Client: The target is a predicted transcriptional regulator from Eubacteriales, possibly just one domain of it: MAISYKKLWKMLIDKDLSKTELTRIAGLSTNAMAKLGRNEDVRVTTLEKLCTTLDCKLDDIVEFIPDQQQSERGD

The starting binder is a nanobody: EVQLVESGGGLVQPGGSLRLSCAASGRTSRLVRVGWFRQAPGQEREFVALISSFSDRTDYSDSAKGRFTISRDNAKNTVYLQMNSLKPEDTGVYFCAARPIGPREYQYWGQGTQVTVSS

Here is the predicted structure of the unmutated complex.
């Protein structure tokens, strides 16, 4: 199971909000923002800050992508 | 630096409909939420409906559910409240309010538009 933050980046583009501005407004560390950019795991509190700042729910910014391992197991 | 102007209020019979408009001007690109509130004389202001600007999610008070619909036209920077099946209890001044990104409270308020539902 892979993590994607593509929905978050689309939302920022649509509202002309930069990653730098979001980092400052949401109170994120640069390391947390870098992890988001690389589709890596972040703390739940990071996701909470994002949702509160953007007035949205978690599924508006995070998506789980099924991986090949589930298909290969034939489940 | 954001101004909100409500319109569309008026006198209507019970069972009728009205559509309220909230036109936003100024620095509107960073508004994250727009809501409608109403206040009857001698009563506290109460929540009616909201729409989240970044996610398009909506929410309604129990009294509004099933009768009112909030929507948005981004090209016009306008939020609408379609009010159907109006009742005398819906009478009051309806205010549009907006919350900018960052702060947790509504910082911008319109002057209000009167809605009167009576025979």
């Amino acid at each position: 199971m892979a993590i994607s933050y593509k929905k978050l980046w689309k939302m920022l583009i649509d509202k002309d909000l930069s990653k730098t501005e979001l980092t400052r407004i949401a109170g994120l560390s640069t390391n947390a923002m870098a992890k988001l950019g690389r589709n890596e795991d972040v703390r739940v509190t990071t996701l909470e800050k994002l949702c509160t700042t953007l007035d949205c729910k978690l599924d508006d910014i995070v998506e789980f992508i099924p991986d090949q391992q589930q298909s290969e197991r034939g489940d | 630096e954001v101004q909100l102007v409500e319109s569309g209020g008026g006198l209507v019979q019970p069972g009728g409909s009205l559509r309220l408009s909230c036109a936003a001007s100024g620095r509107t690109s960073r508004l994250v939420r727009v809501g409608w509130f109403r206040q009857a004389p001698g009563q506290e202001r109460e929540f009616v409906a909201l729409i989240s600007s970044f996610s398009d999610r909506t929410d309604y008070s129990d009294s509004a559910k099933g009768r009112f619909t909030i929507s948005r036209d981004n090209a016009k920077n306008t939020v609408y409240l379609q009010m159907n099946s109006l009742k005398p209890e819906d009478t009051g001044v309806y205010f549009c309010a907006a919350r900018p990104i960052g702060p947790r409270e509504y910082q911008y308020w319109g002057q209000g538009t009167q809605v009167t539902v009576s025979s």

How does it sit?

Consultant: All structures and binding verdicts here come from computer predictions of the interface, not from measurement. Numbering runs sequentially along each chain, without an antibody scheme.

In CDR1, Arg30 and Arg33 form salt bridges with the target's Glu21 and Asp55. In CDR2, Phe54 lies against the target's Met11, Lys15 and Leu54, while Arg57 pairs with its Asp59 and Asp60. In CDR3, Ile101 and Arg104 rest on the target's helical residues Ile25, Thr52 and Thr53.

Client: Round 1 makes V32P, R33T, F54W and R104P. Val32 and Arg33 touch the target's Asp55, Phe54 its Met11, Lys15 and Leu54, and Arg104 its Thr52. What happens?

Consultant: It scores far below the start, with no reliable pose. Losing a salt bridge or stiffening loops with prolines could be responsible, but the changes cannot be separated.

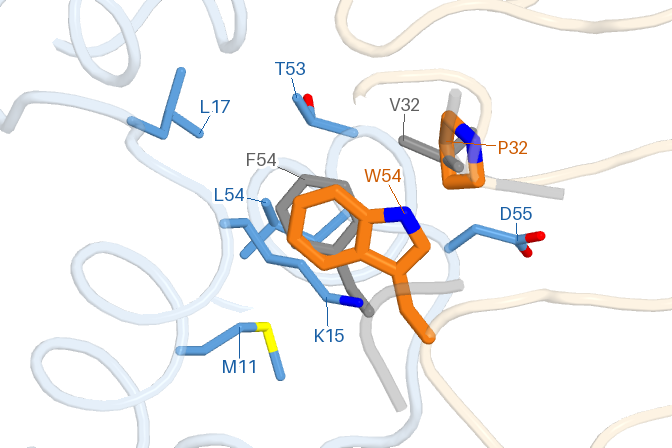
F54W and V32P near the target's Met11, Lys15 and Asp55, with old side chains gray, new ones orange and target residues blue. Dashes in these pictures mark polar contacts in a single prediction; the discussion ignores those that don't recur across predictions.

Client: Round 2 tries S55R, I101F and R104K, where the old residues contact the target's Cys56, Ile25 and Thr53, and Thr52, respectively.

Consultant: It is predicted to bind worse, and its placement is uncertain. The bulkier arginine or phenylalanine may not fit.

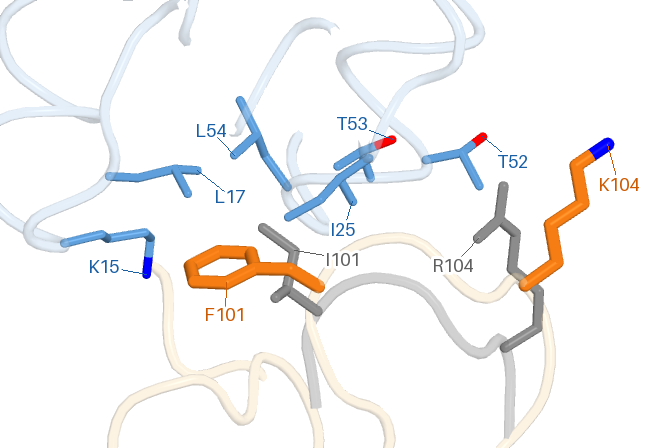
I101F and R104K beside the target's Ile25, Thr52 and Thr53.

Client: Round 3 combines F54Y, S55G and R57N. Phe54 covers the target's Met11, Lys15 and Leu54, Ser55 meets its Cys56, and Arg57 bridges to its Asp59 and Asp60.

Consultant: This scores below the start. Tyr54 reaches only the target's Met11, Gly55 has no lasting contact, and Asn57 touches its Lys57 without either salt bridge. CDR2 seems to loosen, though no single change can be blamed.

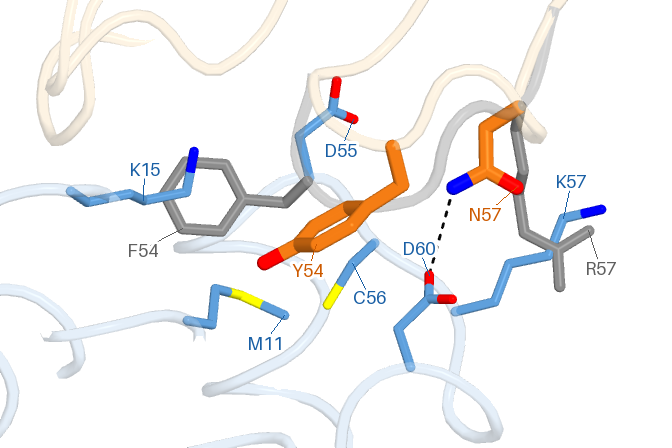
F54Y and R57N near the target's Met11, Lys57 and Asp60, with the old binder laid onto the new pose.

Client: Round 4 is R30E. Arg30 pairs with the target's Glu21, lies on Leu17 and hydrogen-bonds to Asp16's backbone.

Consultant: That is expected to hurt, and no dependable pose emerges. Glutamate probably meets repulsion from the target's acidic Asp16 and Glu21.

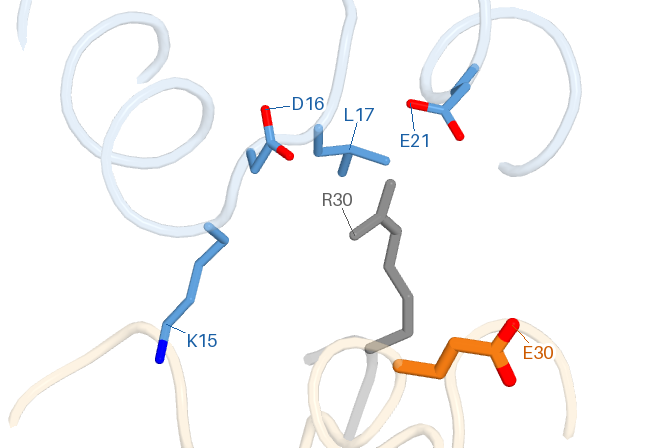
R30E by the target's Asp16, Leu17 and Glu21, with the variant laid onto the earlier pose.

Client: Round 5 is F54Y alone, at the ring touching the target's Met11, Lys15 and Leu54.

Consultant: It is predicted to bind better and becomes the best design so far. Tyrosine keeps those contacts, and the binder's Arg99 gains a hydrogen bond to the target's Thr52 backbone. The hydroxyl's role is unclear, but round 3's setback now points toward the accompanying changes.

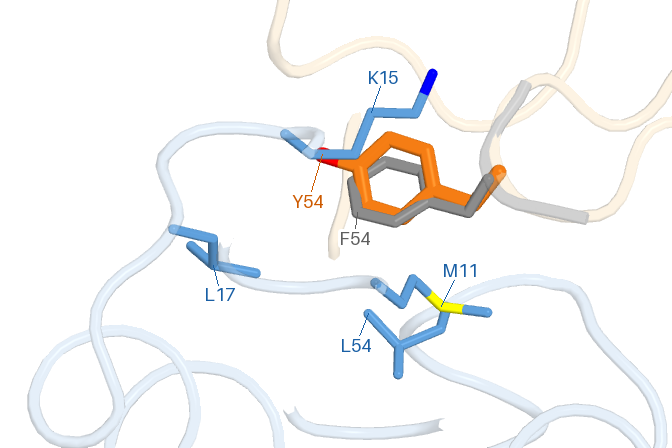
F54Y among the target's Met11, Lys15, Leu17 and Leu54.

Client: Round 6 adds S53W. Ser53's backbone hydrogen-bonds to the target's Lys15.

Consultant: The variant scores far below the best design so far. That bond survives, but the binder's Arg30 loses its hydrogen bonds to the target's Lys15 and Asp16 backbone and approaches the like-charged Arg24. The large ring may unsettle CDR1 in this setting.

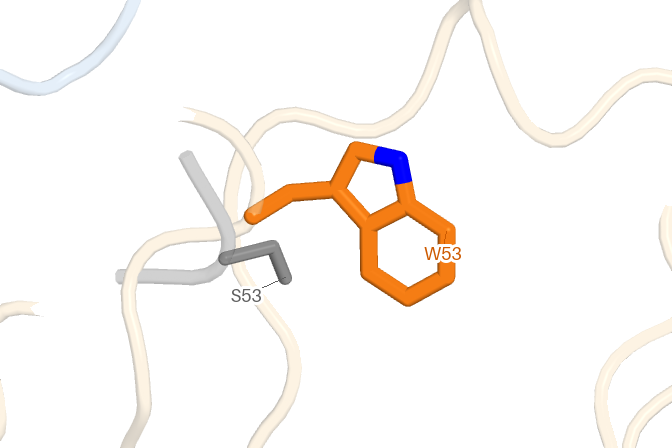
S53W, with no target residue close enough to draw.

Client: Round 7 makes Y54F, S55T, I101L and P103R. Tyr54 contacts the target's Met11, Lys15 and Leu54; Ser55 its Asp55 backbone and Cys56; Ile101 its Leu17, Ile25 and Thr53. Pro103 grazes its Ile25.

Consultant: It scores about level, so nothing is adopted. Phe54 and Leu101 keep the same partners, Thr55 trades the backbone bond for contact with the target's Asp60, and Arg103 finds no steady partner. Small effects may cancel.

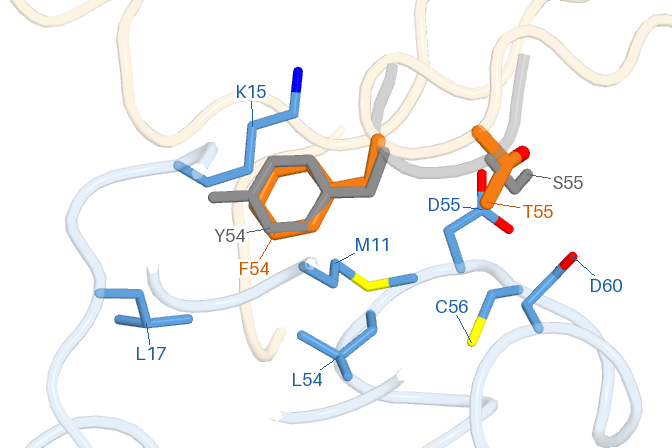
Y54F and S55T near the target's Met11, Lys15, Cys56 and Asp60.

Client: Round 8 is Y54L, replacing the ring against the target's Met11, Lys15 and Leu54.

Consultant: It is less likely to bind, by the model. Leucine retains only Met11, and the binder's Ser53 and Ser55 lose their holds on the target's Lys15 and Cys56. Leucine seems too small to span this patch.

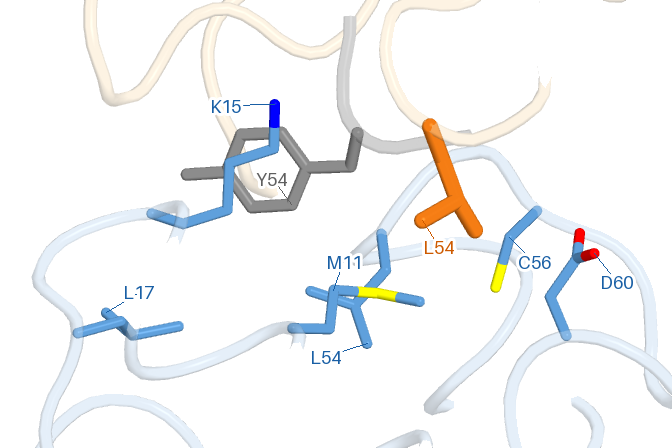
Y54L among the target's Met11, Lys15 and Leu54.

Client: Round 9 brings S52R, S53W and P103S. Ser52 hydrogen-bonds to the target's Asp55, Ser53's backbone to its Lys15, and Pro103 brushes its Ile25.

Consultant: Together they are expected to help, and all are carried forward alongside Tyr54. Arg52 forms a salt bridge with the target's Asp55, and the binder's Asp56 gains one with Lys15. Trp53 keeps its backbone bond, while Ser103 makes no steady contact. Arg30 loses the same bonds as in round 6, so the new charge pairs plausibly compensate, though no change is isolated.

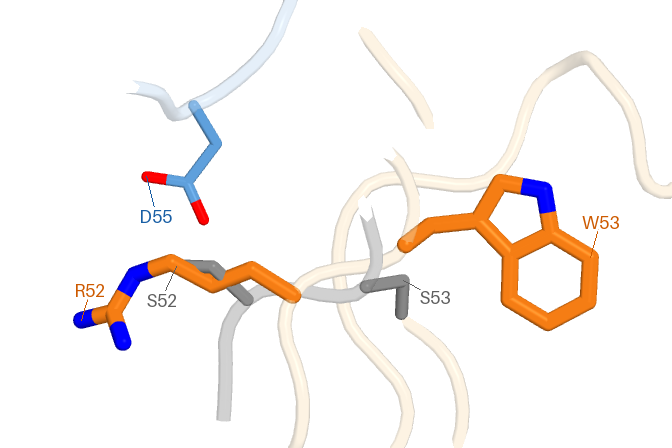
S52R and S53W with the target's Asp55.

Client: Round 10 is I101L. At this stage Ile101 touches just the target's Ile25.

Consultant: It scores below the best design so far. Yet leucine reaches the target's Leu17 and Thr53 as well, so the contacts do not explain the decline.

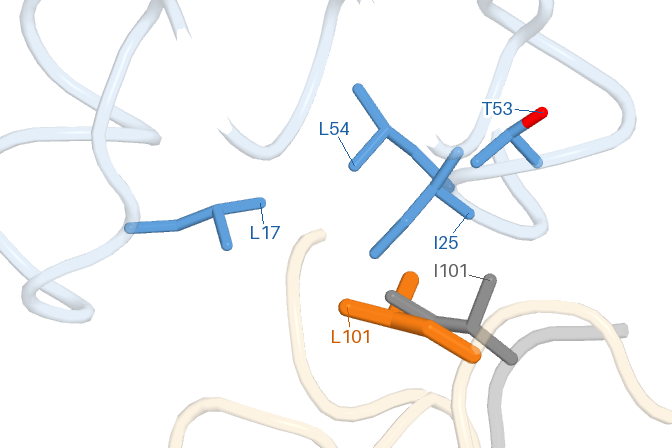
I101L near the target's Leu17, Ile25, Thr53 and Leu54.

Client: Round 11 tries S29L, R33Y, R57I and R99Y. Ser29 skims the target's Lys15 to Leu17, Arg33 and Arg57 pair with its Asp55 and Asp60, and Arg99 grazes its Asp55.

Consultant: This is far less likely to bind, by the model, and has no trustworthy pose. Stripping positive charges from opposite an acidic surface is a likely cause.

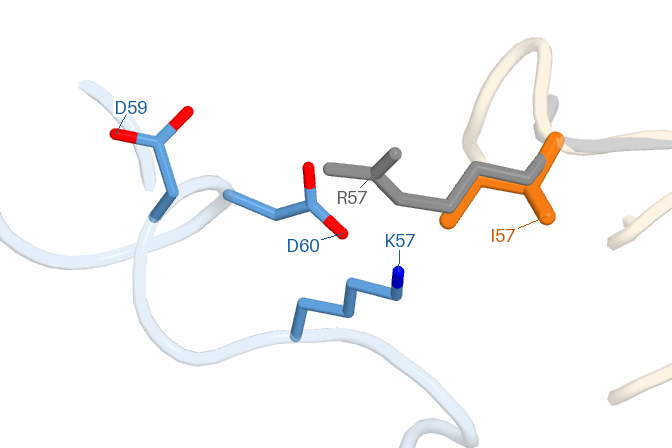
R57I by the target's Lys57, Asp59 and Asp60, with the variant laid onto the earlier pose.

Client: Round 12 makes R30F, V32G, R99T and I101L. Arg30 pairs with the target's Glu21 but sits near its Arg24. Val32 touches the target's Leu54, Arg99 grazes its Asp55, and Ile101 meets its Ile25.

Consultant: The set is predicted to bind better and becomes the best design so far. Phe30 lies across the target's Leu17, Glu21 and Ile25, without the like-charge encounter, and Leu101 covers its Leu17, Ile25, Thr53 and Leu54. Gly32 and Thr99 have no steady partners. Phe30 and Leu101 may bury one hydrophobic patch together. Since I101L alone scores lower, any benefit from it depends on the other changes.

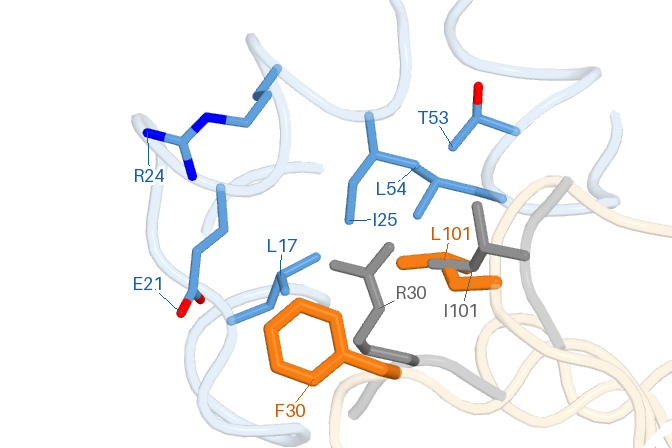
R30F and I101L around the target's Leu17, Glu21, Arg24 and Ile25.

Client: Round 13 combines F30N, R33Y and R104T. Phe30 covers the target's Leu17, Glu21 and Ile25. Both arginines pair with its Asp55, and Arg104 also bonds to its Thr52 backbone.

Consultant: It scores far lower, without a settled pose. Hydrophobic cover and charge pairing go together here, and either loss could matter.

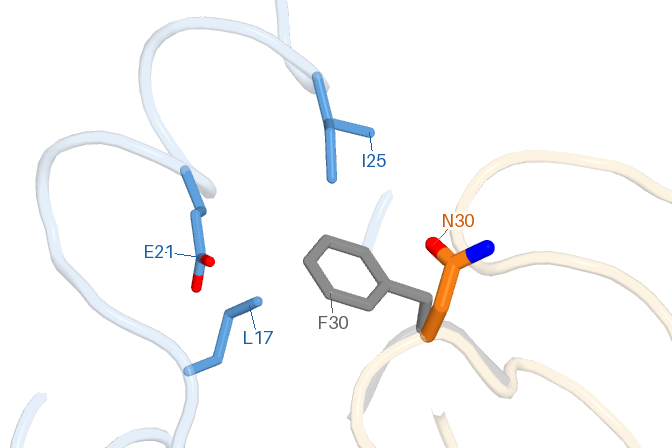
F30N by the target's Leu17, Glu21 and Ile25, with the variant laid onto the earlier pose.

Client: Round 14 is R33Y by itself, at the salt bridge to the target's Asp55.

Consultant: Predicted binding is far worse, and the placement is unreliable. Although the binder's Arg52 and Arg104 remain, Arg33 appears to need its charge or its flexible shape. This change might also account for much of rounds 11 and 13.

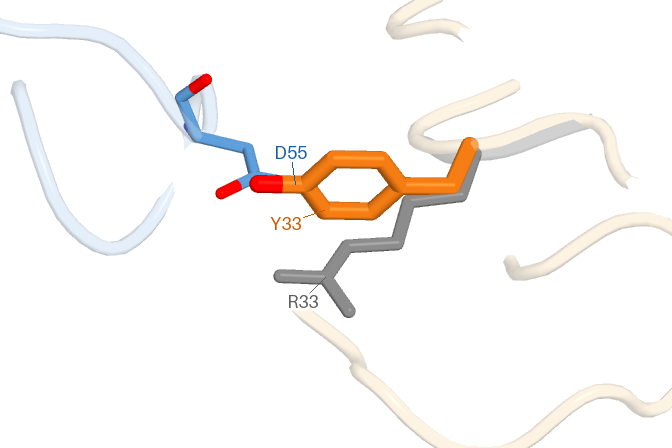
R33Y by the target's Asp55, with the variant laid onto the earlier pose.

Client: Round 15 is Y54R. Tyr54 now contacts the target's Met11, Lys15, Leu17 and Leu54.

Consultant: That is expected to hurt greatly. Arginine misses the target's Leu54, and the binder's Trp53 loses its backbone bond to Lys15. A positive charge probably suits neither this largely hydrophobic patch nor the lysine beside it.

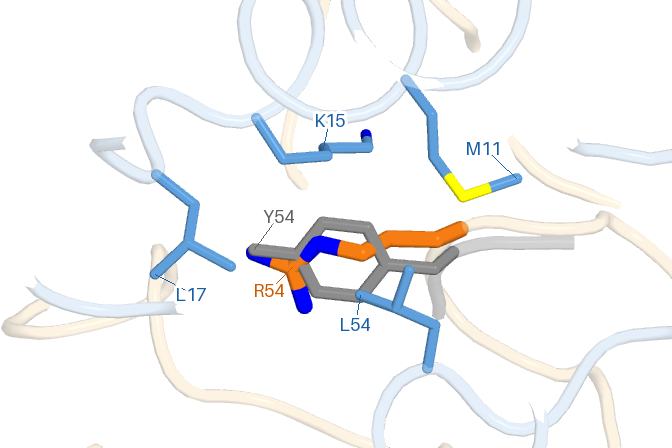
Y54R among the target's Met11, Lys15, Leu17 and Leu54.

Client: Round 16 is S29N. Ser29 hydrogen-bonds to the backbone of the target's Lys15 and Asp16.

Consultant: The prediction hardly moves, and serine stays. Asparagine keeps the Asp16 bond, suggesting that either small polar residue will serve.

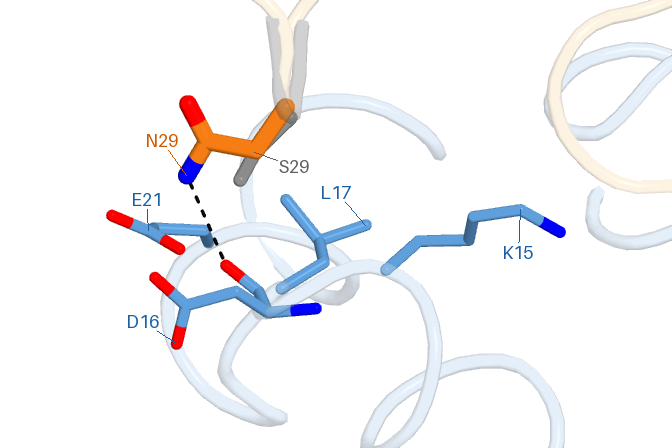
S29N near the target's Lys15 and Asp16.

Client: Round 17 is L101H, where leucine rests on the target's Leu17, Ile25, Thr53 and Leu54.

Consultant: Histidine scores far below leucine and yields no convincing pose. Its polar ring is probably a poor match for these mostly greasy neighbors.

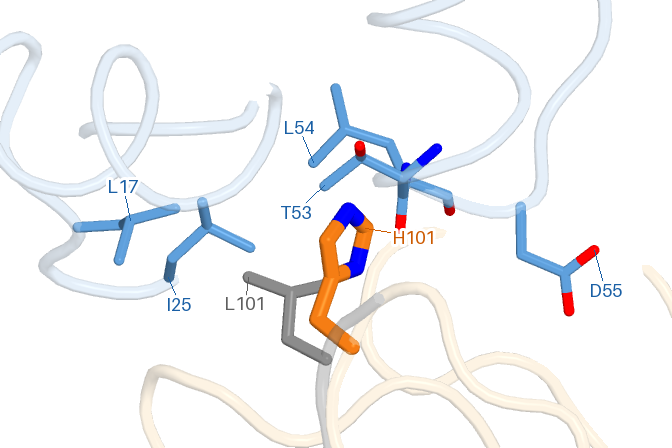
L101H by the target's Leu17, Ile25 and Leu54, with the variant laid onto the earlier pose.

Client: Round 18 makes Y54F, S55G and L101I. Tyr54 covers the target's Met11, Lys15, Leu17 and Leu54; Ser55 holds its Asp55 backbone and Cys56; Leu101 spans its Leu17, Ile25, Thr53 and Leu54.

Consultant: It is predicted to bind far worse. Phe54 keeps its partners, but Gly55 only brushes the target's Met11, and Ile101 misses its Leu17 and Leu54. The binder's Arg104 also loses its bond to the target's Thr52. Thinner packing may be the cause, with the blame unresolved.

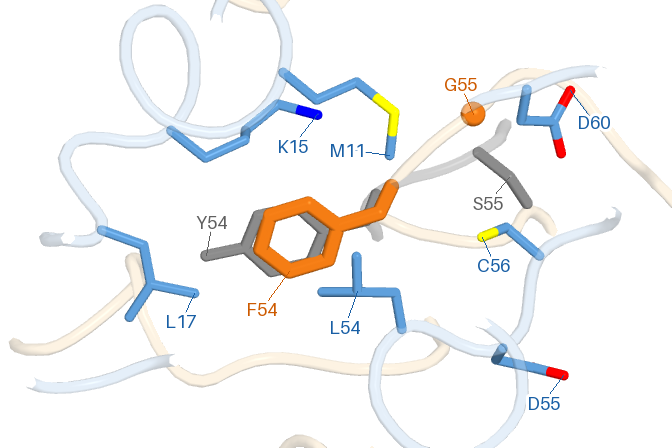
Y54F and S55G near the target's Met11, Lys15, Asp55 and Cys56.

Client: Which design is best overall?

Consultant: The round 12 design, which scores far above the start and has a confidently predicted interface. It carries R30F, V32G, S52R, S53W, F54Y, R99T, I101L and P103S: EVQLVESGGGLVQPGGSLRLSCAASGRTSFLGRVGWFRQAPGQEREFVALIRWYSDRTDYSDSAKGRFTISRDNAKNTVYLQMNSLKPEDTGVYFCAATPLGSREYQYWGQGTQVTVSS

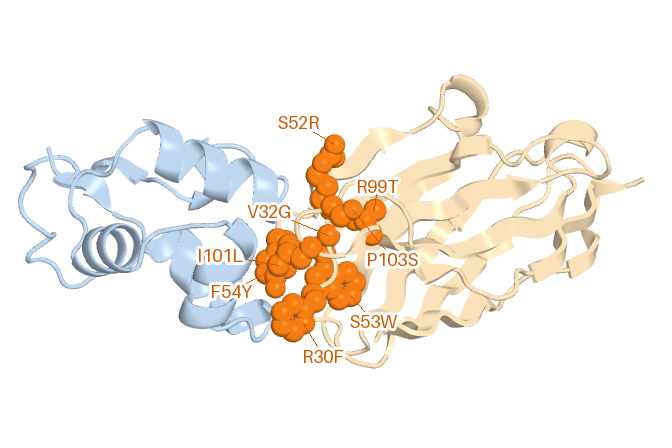
The final complex, target pale blue and binder pale orange, with side chains that differ from the start as orange spheres.

Client: What does this target want from a binder?

Consultant: The predictions favor positive charge facing its acidic residues: the binder's Arg33, Arg52 and Arg104 around Asp55, and Arg57 by Asp59 and Asp60. Of these, only Arg33 is tested alone.

They also favor hydrophobic cover. Binder position 54 prefers an aromatic ring, tyrosine especially, over the target's Met11, Lys15, Leu17 and Leu54. Phe30 and Leu101 share its Leu17 and Ile25 patch, while small polar residues at binder positions 29 and 55 bond to its loop backbones.

They disfavor glutamate at binder position 30, tyrosine at 33, leucine or arginine at 54 and histidine at 101. Glycine at 55 appears only in lower-scoring combinations. Trp53 and Leu101 depend on context, since each scores lower when introduced alone yet belongs to the best design.